# Design review: an antibody Fv against a Pseudomonas thioredoxin family protein

Target, a thioredoxin family protein from Pseudomonas: MPIRDVSEAEFNRAMHLLGMPALLYVWAPWCAPCRLFSPIYQQTVTPFPGVAAFRINAASAPQIQTALNLATVPAVLAFNRDGKETGRFIGLKNGQQLHEWVLAHLTTPAPPSPR

Starting Fv: VH: QVQLQQSGPGLVKPSGTLSLTCAVSGASSARFYEWSWVRQSPGRGLEWIGGITSFGTTTYSPSLKSRVTMSVDQPKNQFSLHLTSVTAADTAVYYCARSANRKEYWGQGTLVTVSS VL: DIQLTQSPSSLSVSVGDRVTITCRASQAIGKRLAWYQQKPGKAPKLLLYAASLLQSGVPSRFSGSGSGTDFTLTISSLQPEDFATYYCQHYSDDIFFGGGTKVEIK

In silico complex, binder last:
Amino acid sequence: MPIRDVSEAEFNRAMHLLGMPALLYVWAPWCAPCRLFSPIYQQTVTPFPGVAAFRINAASAPQIQTALNLATVPAVLAFNRDGKETGRFIGLKNGQQLHEWVLAHLTTPAPPSPR
Amino acid sequence: QVQLQQSGPGLVKPSGTLSLTCAVSGASSARFYEWSWVRQSPGRGLEWIGGITSFGTTTYSPSLKSRVTMSVDQPKNQFSLHLTSVTAADTAVYYCARSANRKEYWGQGTLVTVSS
Amino acid sequence: DIQLTQSPSSLSVSVGDRVTITCRASQAIGKRLAWYQQKPGKAPKLLLYAASLLQSGVPSRFSGSGSGTDFTLTISSLQPEDFATYYCQHYSDDIFFGGGTKVEIK
């Protein structure tokens, strides 16, 4: 699934109409660890079927950290198909760690079309 | 059941301010939701005016953003629209809506006529 | 700005007919398209979102398809309560509606 770059409003709209598991990666241009993690998120998450994958730039989304109660970036949040948060982490993971984390925090169904 | 009840004057003089309020009852809590105002006229059909998300993020229609403001009174569960410098082109039925948890509810509509 | 062009603008049909309505976006919008039904004197009602996902309580005779720029709403066997005006809507930062398609009795 292609990863969507979203604004605050776009993310909120996607989530109140969500019908599948979702991931949100929160990053910023001034975040040095984000430089290492951004390609890991892209490469690891894109192959997952049946997941709505998002990323949001905190520099252009000034309310996102307060709205999600995030102290720092990089951060990844997982949500089930009903938009309930199932887990989060702050900081770095390698590709294998991220892959295992995604499986553990998404109630991953068979890979159907979005519903 | 979720119900949205609209209130506000149905007649506004040209150059004045259109002001409407929408109250919600029966809504469950949600982390992700959006309040919206939409209007409908014979000449332009359905037109989104703007909205406020549960994050507090406001978005306004590009064509109206210089004249529109919106606000939420969270203790009262009320959502308000103010549109300034109105002309006859602003005559329409105005609707509020609230979207959450893959459901969307609409108010009954308020016909607002701009006339001297 | 993204423009949505619906066609046809109106249809005269009979109960039991298969109805097809199209919506074309001026730019690719992925699957960020909704369909609304509106009866005279009533507020619009959301039918489908994400191009093809049915809202709760919407009969299965309604279906949607498309991605990118071309989208279709289908009513497989029109019922008396389906005579209404149908609108497509794109949702991103800004929200745009199509011009509507009136489905009326023949």
């Amino acid at each position: 699934m292609p990863i969507r770059d979203v604004s605050e409003a776009e993310f909120n709209r996607a989530m109140h109409l969500l019908g599948m598991p979702a991931l949100l990666y929160v990053w910023a241009p001034w975040c040095a660890p984000c430089r290492l993690f951004s390609p890991i998120y892209q490469q690891t998450v894109t192959p997952f079927p049946g997941v709505a994958a998002f990323r949001i730039n905190a520099a252009s989304a000034p309310q996102i950290q307060t709205a999600l109660n995030l102290a720092t970036v990089p951060a990844v949040l997982a949500f089930n198909r009903d938009g309930k948060e199932t887990g989060r982490f702050i900081g770095l993971k390698n590709g294998q760690q991220l892959h295992e984390w995604v499986l553990a925090h998404l109630t991953t169904p068979a890979p159907p079309s979005p519903r | 059941q979720v119900q949205l009840q609209q209130s506000g004057p149905g007649l506004v003089k040209p150059s004045g301010t259109l002001s409407l309020t929408c109250a919600v009852s029966g809504a469950s809590s949600a982390r992700f939701y959006e309040w919206s105002w939409v209007r409908q006229s014979p000449g332009r059909g359905l037109e989104w005016i703007g909205g406020i998300t549960s994050f507090g993020t406001t978005t306004y229609s590009p064509s109206l953003k210089s004249r529109v403001t919106m606000s939420v009174d969270q203790p009262k569960n009320q959502f308000s629209l103010h549109l300034t410098s109105v002309t006859a082109a602003d005559t329409a039925v105005y609707y509020c809506a609230r979207s959450a948890n893959r459901k969307e509810y609409w108010g009954q509509g308020t016909l607002v006529t701009v006339s001297s | 700005d993204i423009q949505l062009t619906q066609s046809p603008s109106s249809l005269s049909v009979s109960v039991g007919d298969r109805v097809t309505i199209t919506c074309r976006a001026s730019q690719a919008i992925g699957k960020r398209l909704a369909w609304y039904q509106q009866k005279p004197g009533k507020a619009p009602k959301l039918l489908l979102y994400a191009a093809s996902l049915l809202q709760s309580g919407v009969p299965s005779r309604f279906s949607g398809s498309g991605s990118g720029t071309d989208f279709t709403l289908t009513i497989s066997s029109l019922q008396p309560e389906d005579f209404a005006t149908y609108y497509c809507q794109h949702y991103s930062d800004d929200i745009f509606f199509g011009g509507g398609t009136k489905v009326e009795i023949k």

The site centers on the target helix from Glu8 to Leu17. Around it lie target Ile64, Ala67 and Leu68 on another helix, Phe79 on a strand, and a loop carrying Arg81, Asp82 and Glu85. Numbering is sequential along each chain, not by an antibody scheme.

All structures and outcomes here are computed, not measured. Each mutant is compared with its parent, the best design up to that point.

## Heavy-chain T57R

Heavy-chain Thr57, in CDR-H2, rests against target Glu8 and hydrogen-bonds to it. Relative to the parent, T57R makes the Fv a poorer predicted binder.

The arginine forms a salt bridge with target Glu8, but heavy-chain Arg31 loses its own with target Glu85. The new pair probably fails to repay that loss and the threonine's close fit.

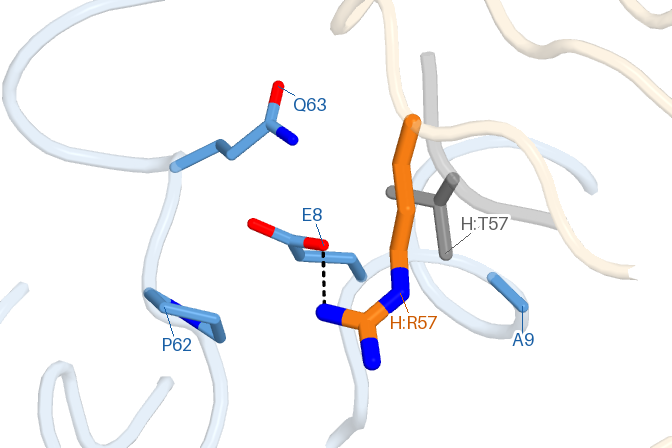
Heavy-chain T57R near target Glu8 and Gln63, with the old side chain gray, the new one orange and target residues blue. These views use one predicted model apiece and draw its polar contacts as dashes; the text follows the consensus of the predictions, so the two can differ.

## Heavy-chain R102K and light-chain D93E

Heavy-chain Arg102, in CDR-H3, contacts target His16 through Leu18 and pairs with Asp82, close to the like-charged Arg81. Light-chain Asp93, in CDR-L3, touches target Ser7, Glu10 and Arg13. This mutant is predicted to bind better and becomes the parent.

The lysine keeps the salt bridge and trades the like-charge approach to target Arg81 for a hydrogen bond to its backbone. The glutamate gives up target Ser7 and bonds to Glu10 through its own backbone. A better fit against the target loop may explain the gain, though neither change is tested alone.

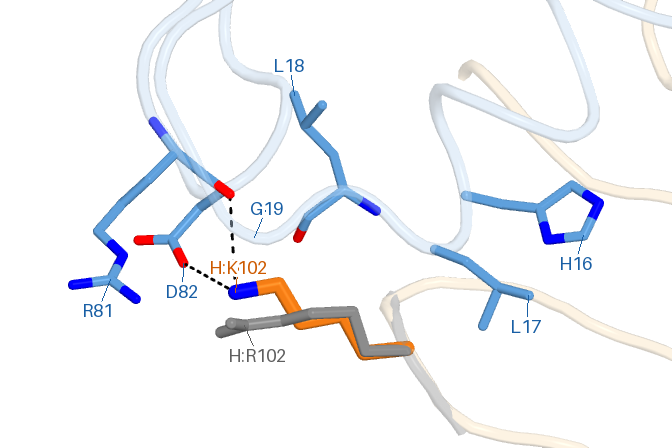
Heavy-chain R102K beside target His16, Leu18, Arg81 and Asp82.

## Heavy-chain F32S and E34D

In CDR-H1, heavy-chain Phe32 nestles among target Phe11, Asn12, Met15, His16 and Phe79, while heavy-chain Glu34 pairs with target Arg13. The mutant is predicted to perform far worse than the parent.

No reliable bound arrangement emerges. Serine probably leaves the hydrophobic patch uncovered, and the shorter acid may not reach target Arg13.

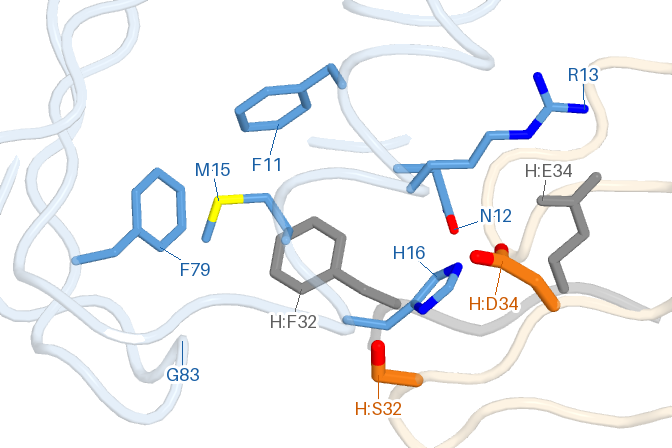
Heavy-chain F32S and E34D laid onto the parent's pose, with target Phe11, Arg13, Met15 and Phe79.

## Heavy-chain N101F

Heavy-chain Asn101, in CDR-H3, only grazes target His16. In predicted binding, N101F is neither a gain nor a loss, and the parent stays.

The ring lies against target His16, Leu18 and Asp82, but heavy-chain Phe32 loses touch with that histidine and contacts around target Arg13 shift. These effects may cancel.

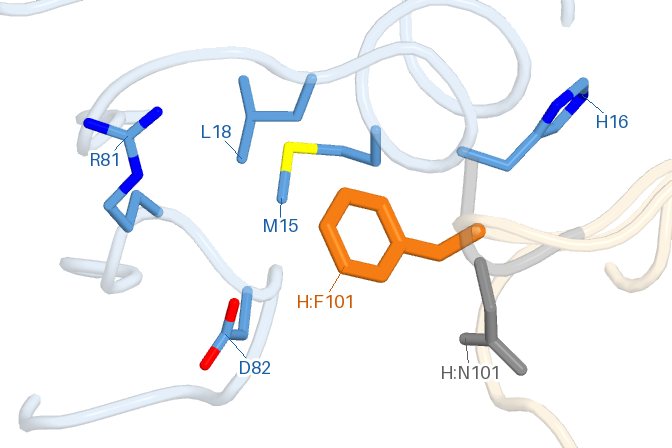
Heavy-chain N101F with target His16, Leu18 and Asp82.

## Heavy-chain R31Y

Heavy-chain Arg31, in CDR-H1, forms a salt bridge with target Glu85, near target Arg88. With R31Y, modelled binding strength shrinks sharply.

Tyrosine reaches target Leu68 and the backbone of Ala67 instead, and heavy-chain Phe55 loses contact with target Phe11 and Asn12. Both the missing salt bridge and the disturbed packing likely contribute.

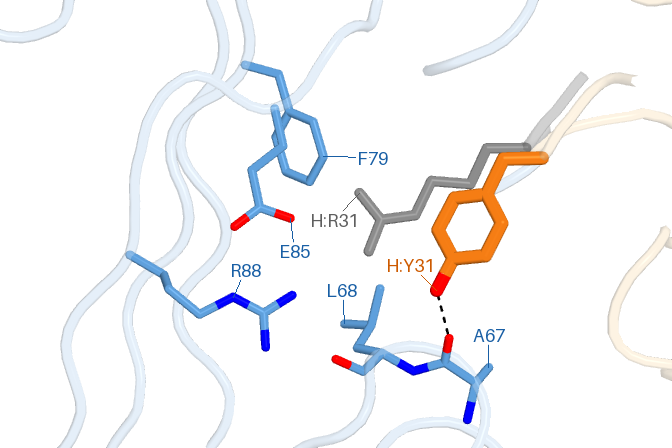
Heavy-chain R31Y with target Ala67, Leu68, Glu85 and Arg88.

## Heavy-chain F32N and light-chain I95T

Heavy-chain Phe32 covers the target's hydrophobic patch, and light-chain Ile95, in CDR-L3, leans on target Arg13. Together, F32N and I95T make the Fv a far poorer predicted binder.

The complex cannot be placed with confidence. Both changes swap nonpolar bulk for a smaller polar group, so lost packing is a plausible cause at either position.

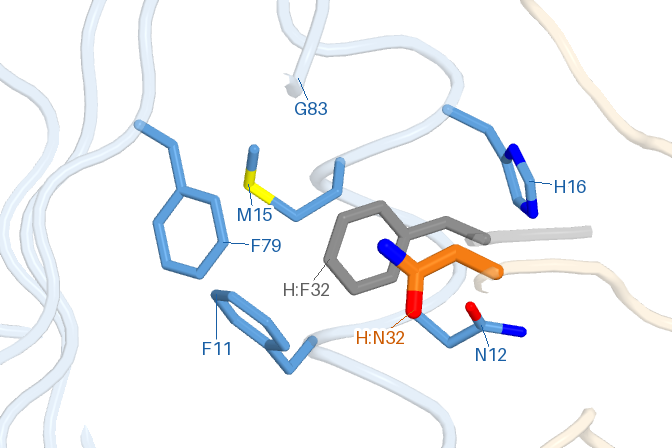
Heavy-chain F32N with target Phe11, Met15 and Phe79.

## Heavy-chain S54D and T57R

In CDR-H2, heavy-chain Ser54 and Thr57 hydrogen-bond to target Asn12 and Glu8, respectively. This mutant's interface is computed to bind far worse.

Aspartate keeps the bond to target Asn12, but this time the arginine only skims the surface. Heavy-chain Phe32 loses some packing, and heavy-chain Lys102 loses its salt bridge. The disturbance seems to spread beyond CDR-H2, although the share due to S54D is unclear.

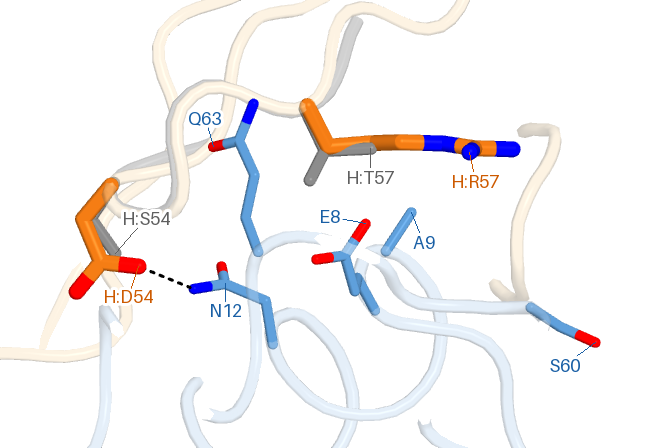
Heavy-chain S54D and T57R with target Glu8, Asn12 and Gln63.

## Light-chain E93S

Light-chain Glu93 lies against the like-charged target Glu10, and its backbone bonds to that residue and target Arg13. The E93S form is predicted to perform on a par with the parent and is not carried forward.

Serine makes only glancing contact. Relief of charge repulsion may offset the lost interactions, or this side chain may matter little.

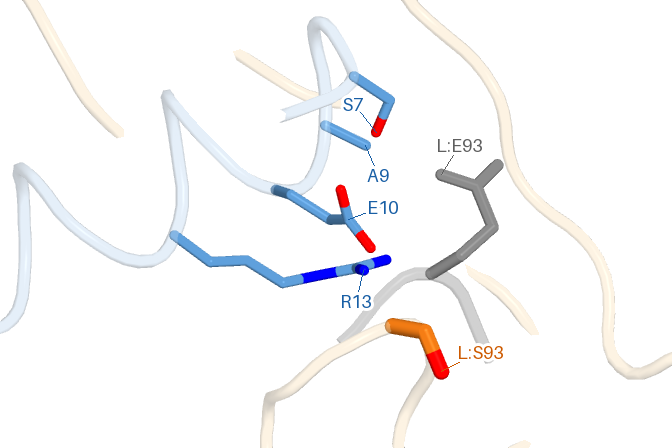
Light-chain E93S with target Ser7, Glu10 and Arg13.

## Heavy-chain Y33N and K102H

Heavy-chain Tyr33, in CDR-H1, bonds to target Asn12 through its backbone. Heavy-chain Lys102 engages target His16 through Leu18, Arg81 and Asp82. In predicted binding, this pair of changes is a step backward.

Asparagine preserves the backbone bond. Histidine still touches target Asp82, but loses the salt bridge and the bond to target Arg81. Its largely neutral ring is a likely cause, though Y33N may also cost something.

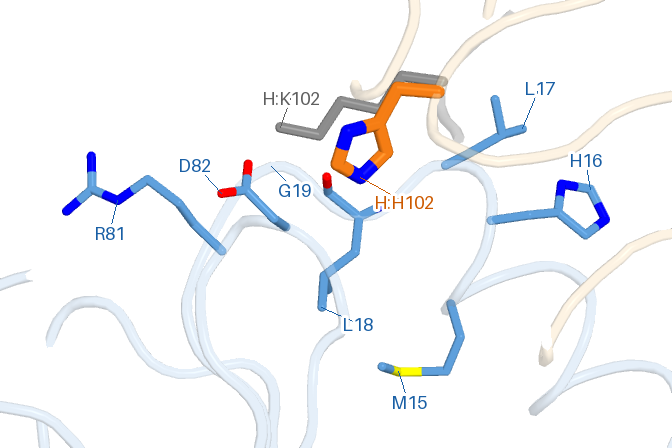
Heavy-chain K102H with target Leu18, Arg81 and Asp82.

## Heavy-chain S99L and light-chain S92L

Heavy-chain Ser99, in CDR-H3, brushes target His16. Light-chain Ser92, in CDR-L3, hydrogen-bonds to target Glu10 and, through its backbone, to target Arg13. With both leucines, expected binding strength drops steeply.

Heavy-chain Leu99 finds no lasting contact, while light-chain Leu92 trades the bond to target Glu10 for packing there and on Arg4. Heavy-chain Phe32 shifts from target His16 and Phe79 toward Glu8, Ile64 and Leu68, suggesting that added bulk unseats the Fv.

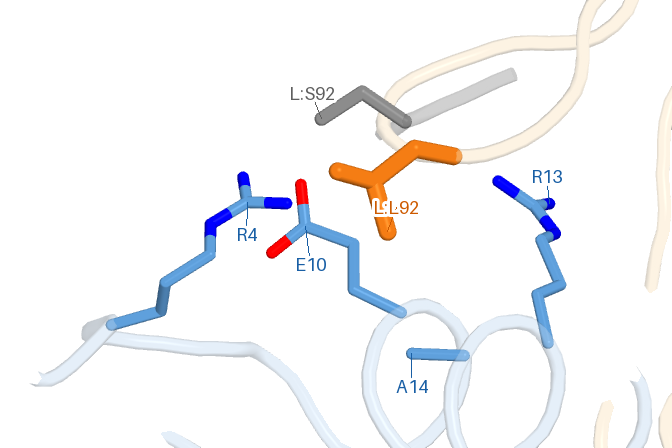
Light-chain S92L with target Arg4, Glu10 and Arg13.

## Heavy-chain T53N

Heavy-chain Thr53, in CDR-H2, sits against target Ala9 and Asn12. T53N makes the Fv a better predicted binder, and it joins heavy-chain R102K and light-chain D93E in the parent.

Asparagine retains only the contact with target Asn12. Heavy-chain Thr59 and Lys102 also lose contacts with target Arg13 and Leu17, respectively. The contacts do not explain the gain.

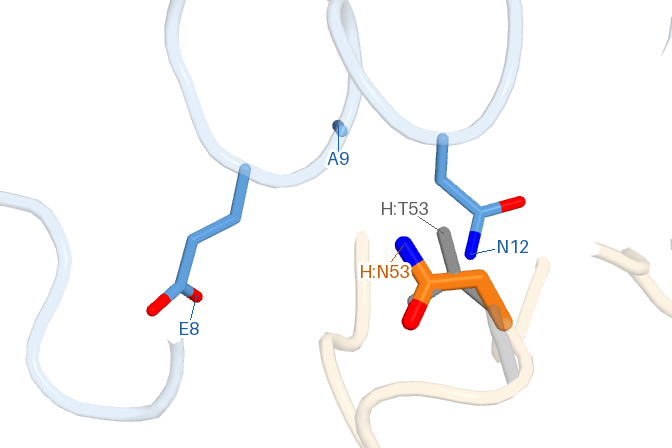
Heavy-chain T53N with target Glu8, Ala9 and Asn12.

## Heavy-chain R31L and light-chain K31I

Heavy-chain Arg31 pairs with target Glu85, whereas light-chain Lys31, in CDR-L1, has no stable partner on the target. The mutant is modelled to bind worse.

Leucine only grazes the target around Leu68 and Phe79, and isoleucine remains unengaged. Heavy-chain Lys102 also loses bonds to the target backbone at Leu18 and Arg81. The missing salt bridge probably contributes, but the changes are not separated.

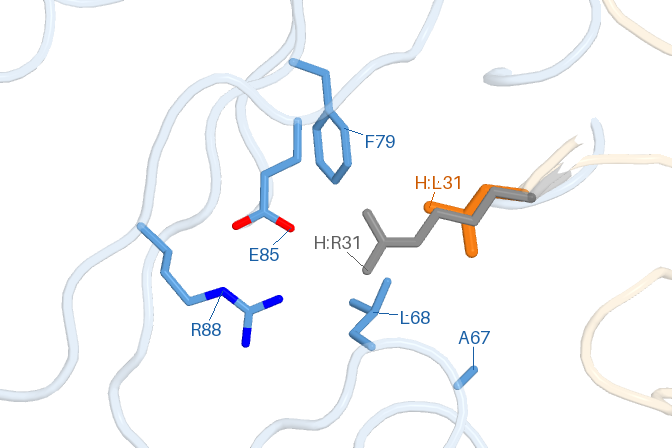
Heavy-chain R31L with target Leu68, Phe79 and Glu85.

## Heavy-chain R31L and T57V

Heavy-chain Arg31 and Thr57 make polar contacts with target Glu85 and Glu8, respectively. The form with leucine and valine is predicted to perform worse than the parent.

Leucine again makes little contact. Valine, similar in shape to threonine, stays against target Glu8 but cannot hydrogen-bond. Losing either polar interaction could account for the decline.

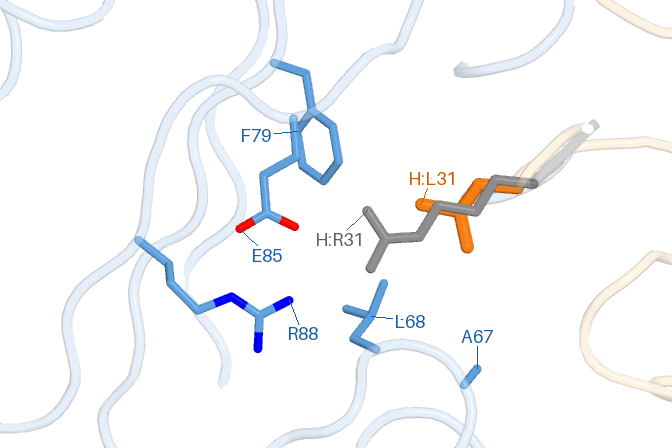
Heavy-chain R31L with target Ala67, Glu85 and Arg88.

## Heavy-chain F32Y and S54D

Heavy-chain Phe32 occupies the patch around target Phe11, Met15 and Phe79, and heavy-chain Ser54 bonds to target Asn12. In computed binding, this mutant is a large step backward.

The prediction settles on no dependable pose. The patch may not accommodate tyrosine's hydroxyl, but S54D also appears in an earlier, far weaker mutant, so either change could be responsible.

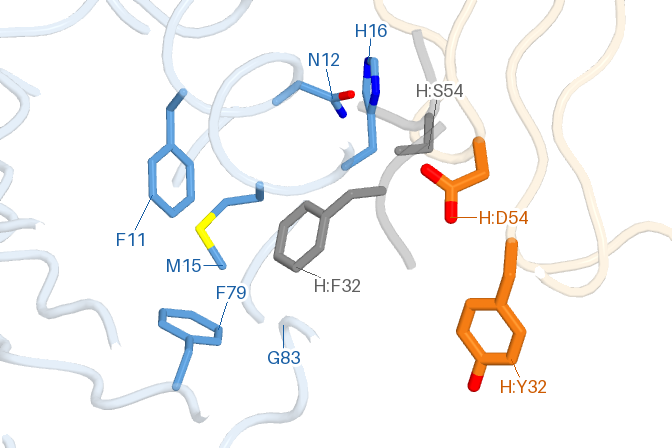
Heavy-chain F32Y and S54D laid onto the parent's pose, with target Phe11, Asn12, Met15 and Phe79.

## Heavy-chain R31H

Here only heavy-chain Arg31, the partner of target Glu85, is replaced. With R31H, predicted binding strength shrinks.

Histidine lightly touches target Ala67 and Leu68 and forms no salt bridge. Tyrosine and leucine lose the same interaction, which suggests that this position needs length and positive charge.

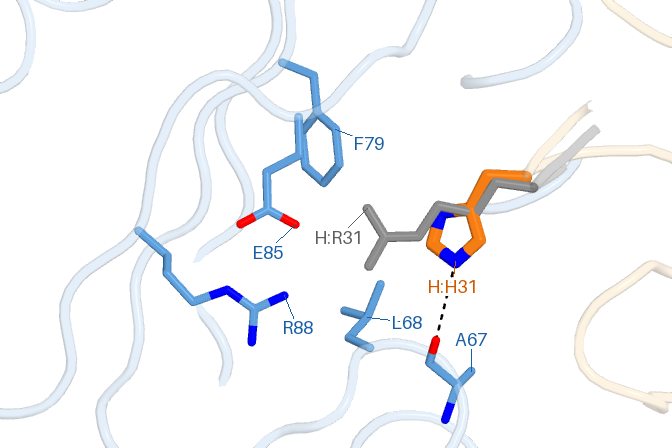
Heavy-chain R31H with target Ala67, Leu68 and Glu85.

## Light-chain L53N

Light-chain Leu53, in CDR-L2, just reaches target Gly19. L53N leaves the Fv a roughly equivalent predicted binder, and the parent is kept.

Asparagine's contact is equally faint, and some added CDR-H3 packing brings no clear benefit. The position is probably too peripheral to matter much.

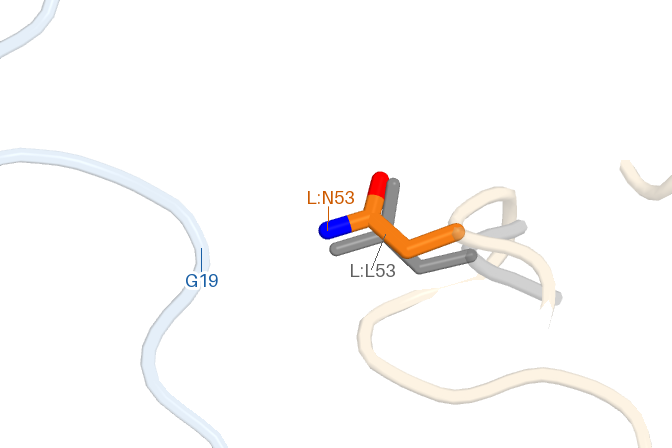
Light-chain L53N beside target Gly19.

## The resulting Fv

Best design overall: VH: QVQLQQSGPGLVKPSGTLSLTCAVSGASSARFYEWSWVRQSPGRGLEWIGGINSFGTTTYSPSLKSRVTMSVDQPKNQFSLHLTSVTAADTAVYYCARSANKKEYWGQGTLVTVSS VL: DIQLTQSPSSLSVSVGDRVTITCRASQAIGKRLAWYQQKPGKAPKLLLYAASLLQSGVPSRFSGSGSGTDFTLTISSLQPEDFATYYCQHYSEDIFFGGGTKVEIK

It carries heavy-chain T53N and R102K and light-chain D93E. It is predicted to bind far better than the starting Fv, with a confidently modelled interface.

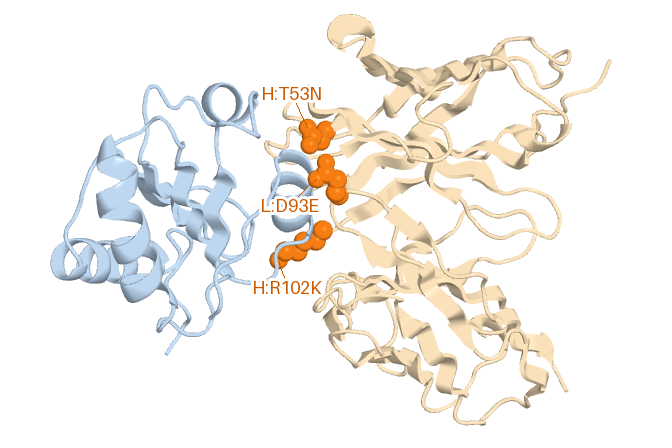
The final complex, with the target pale blue, the Fv pale orange and side chains that differ from the start as orange spheres.

## What this target wants

The predictions favor a hydrophobic center flanked by salt bridges. Heavy-chain Phe32 covers target Phe11, Met15 and Phe79, while heavy-chain Phe55, never varied, extends the packing to target Ile64 and Ala67. Long, positive heavy-chain Arg31 and Lys102 reach target Glu85 and Asp82, and acidic heavy-chain Glu34 meets target Arg13.

Along the target helix, they favor compact polar residues: heavy-chain Asn53, Ser54 and Thr57, and light-chain Ser92. Heavy-chain position 101 and light-chain positions 53 and 93 appear more tolerant.

The clearest things to avoid are an uncharged residue at heavy-chain 31 and arginine at heavy-chain 57. On the weaker evidence of paired changes, the predictions also disfavor replacing heavy-chain Phe32, or placing aspartate at heavy-chain 54, histidine at heavy-chain 102, or leucines at heavy-chain 99 and light-chain 92.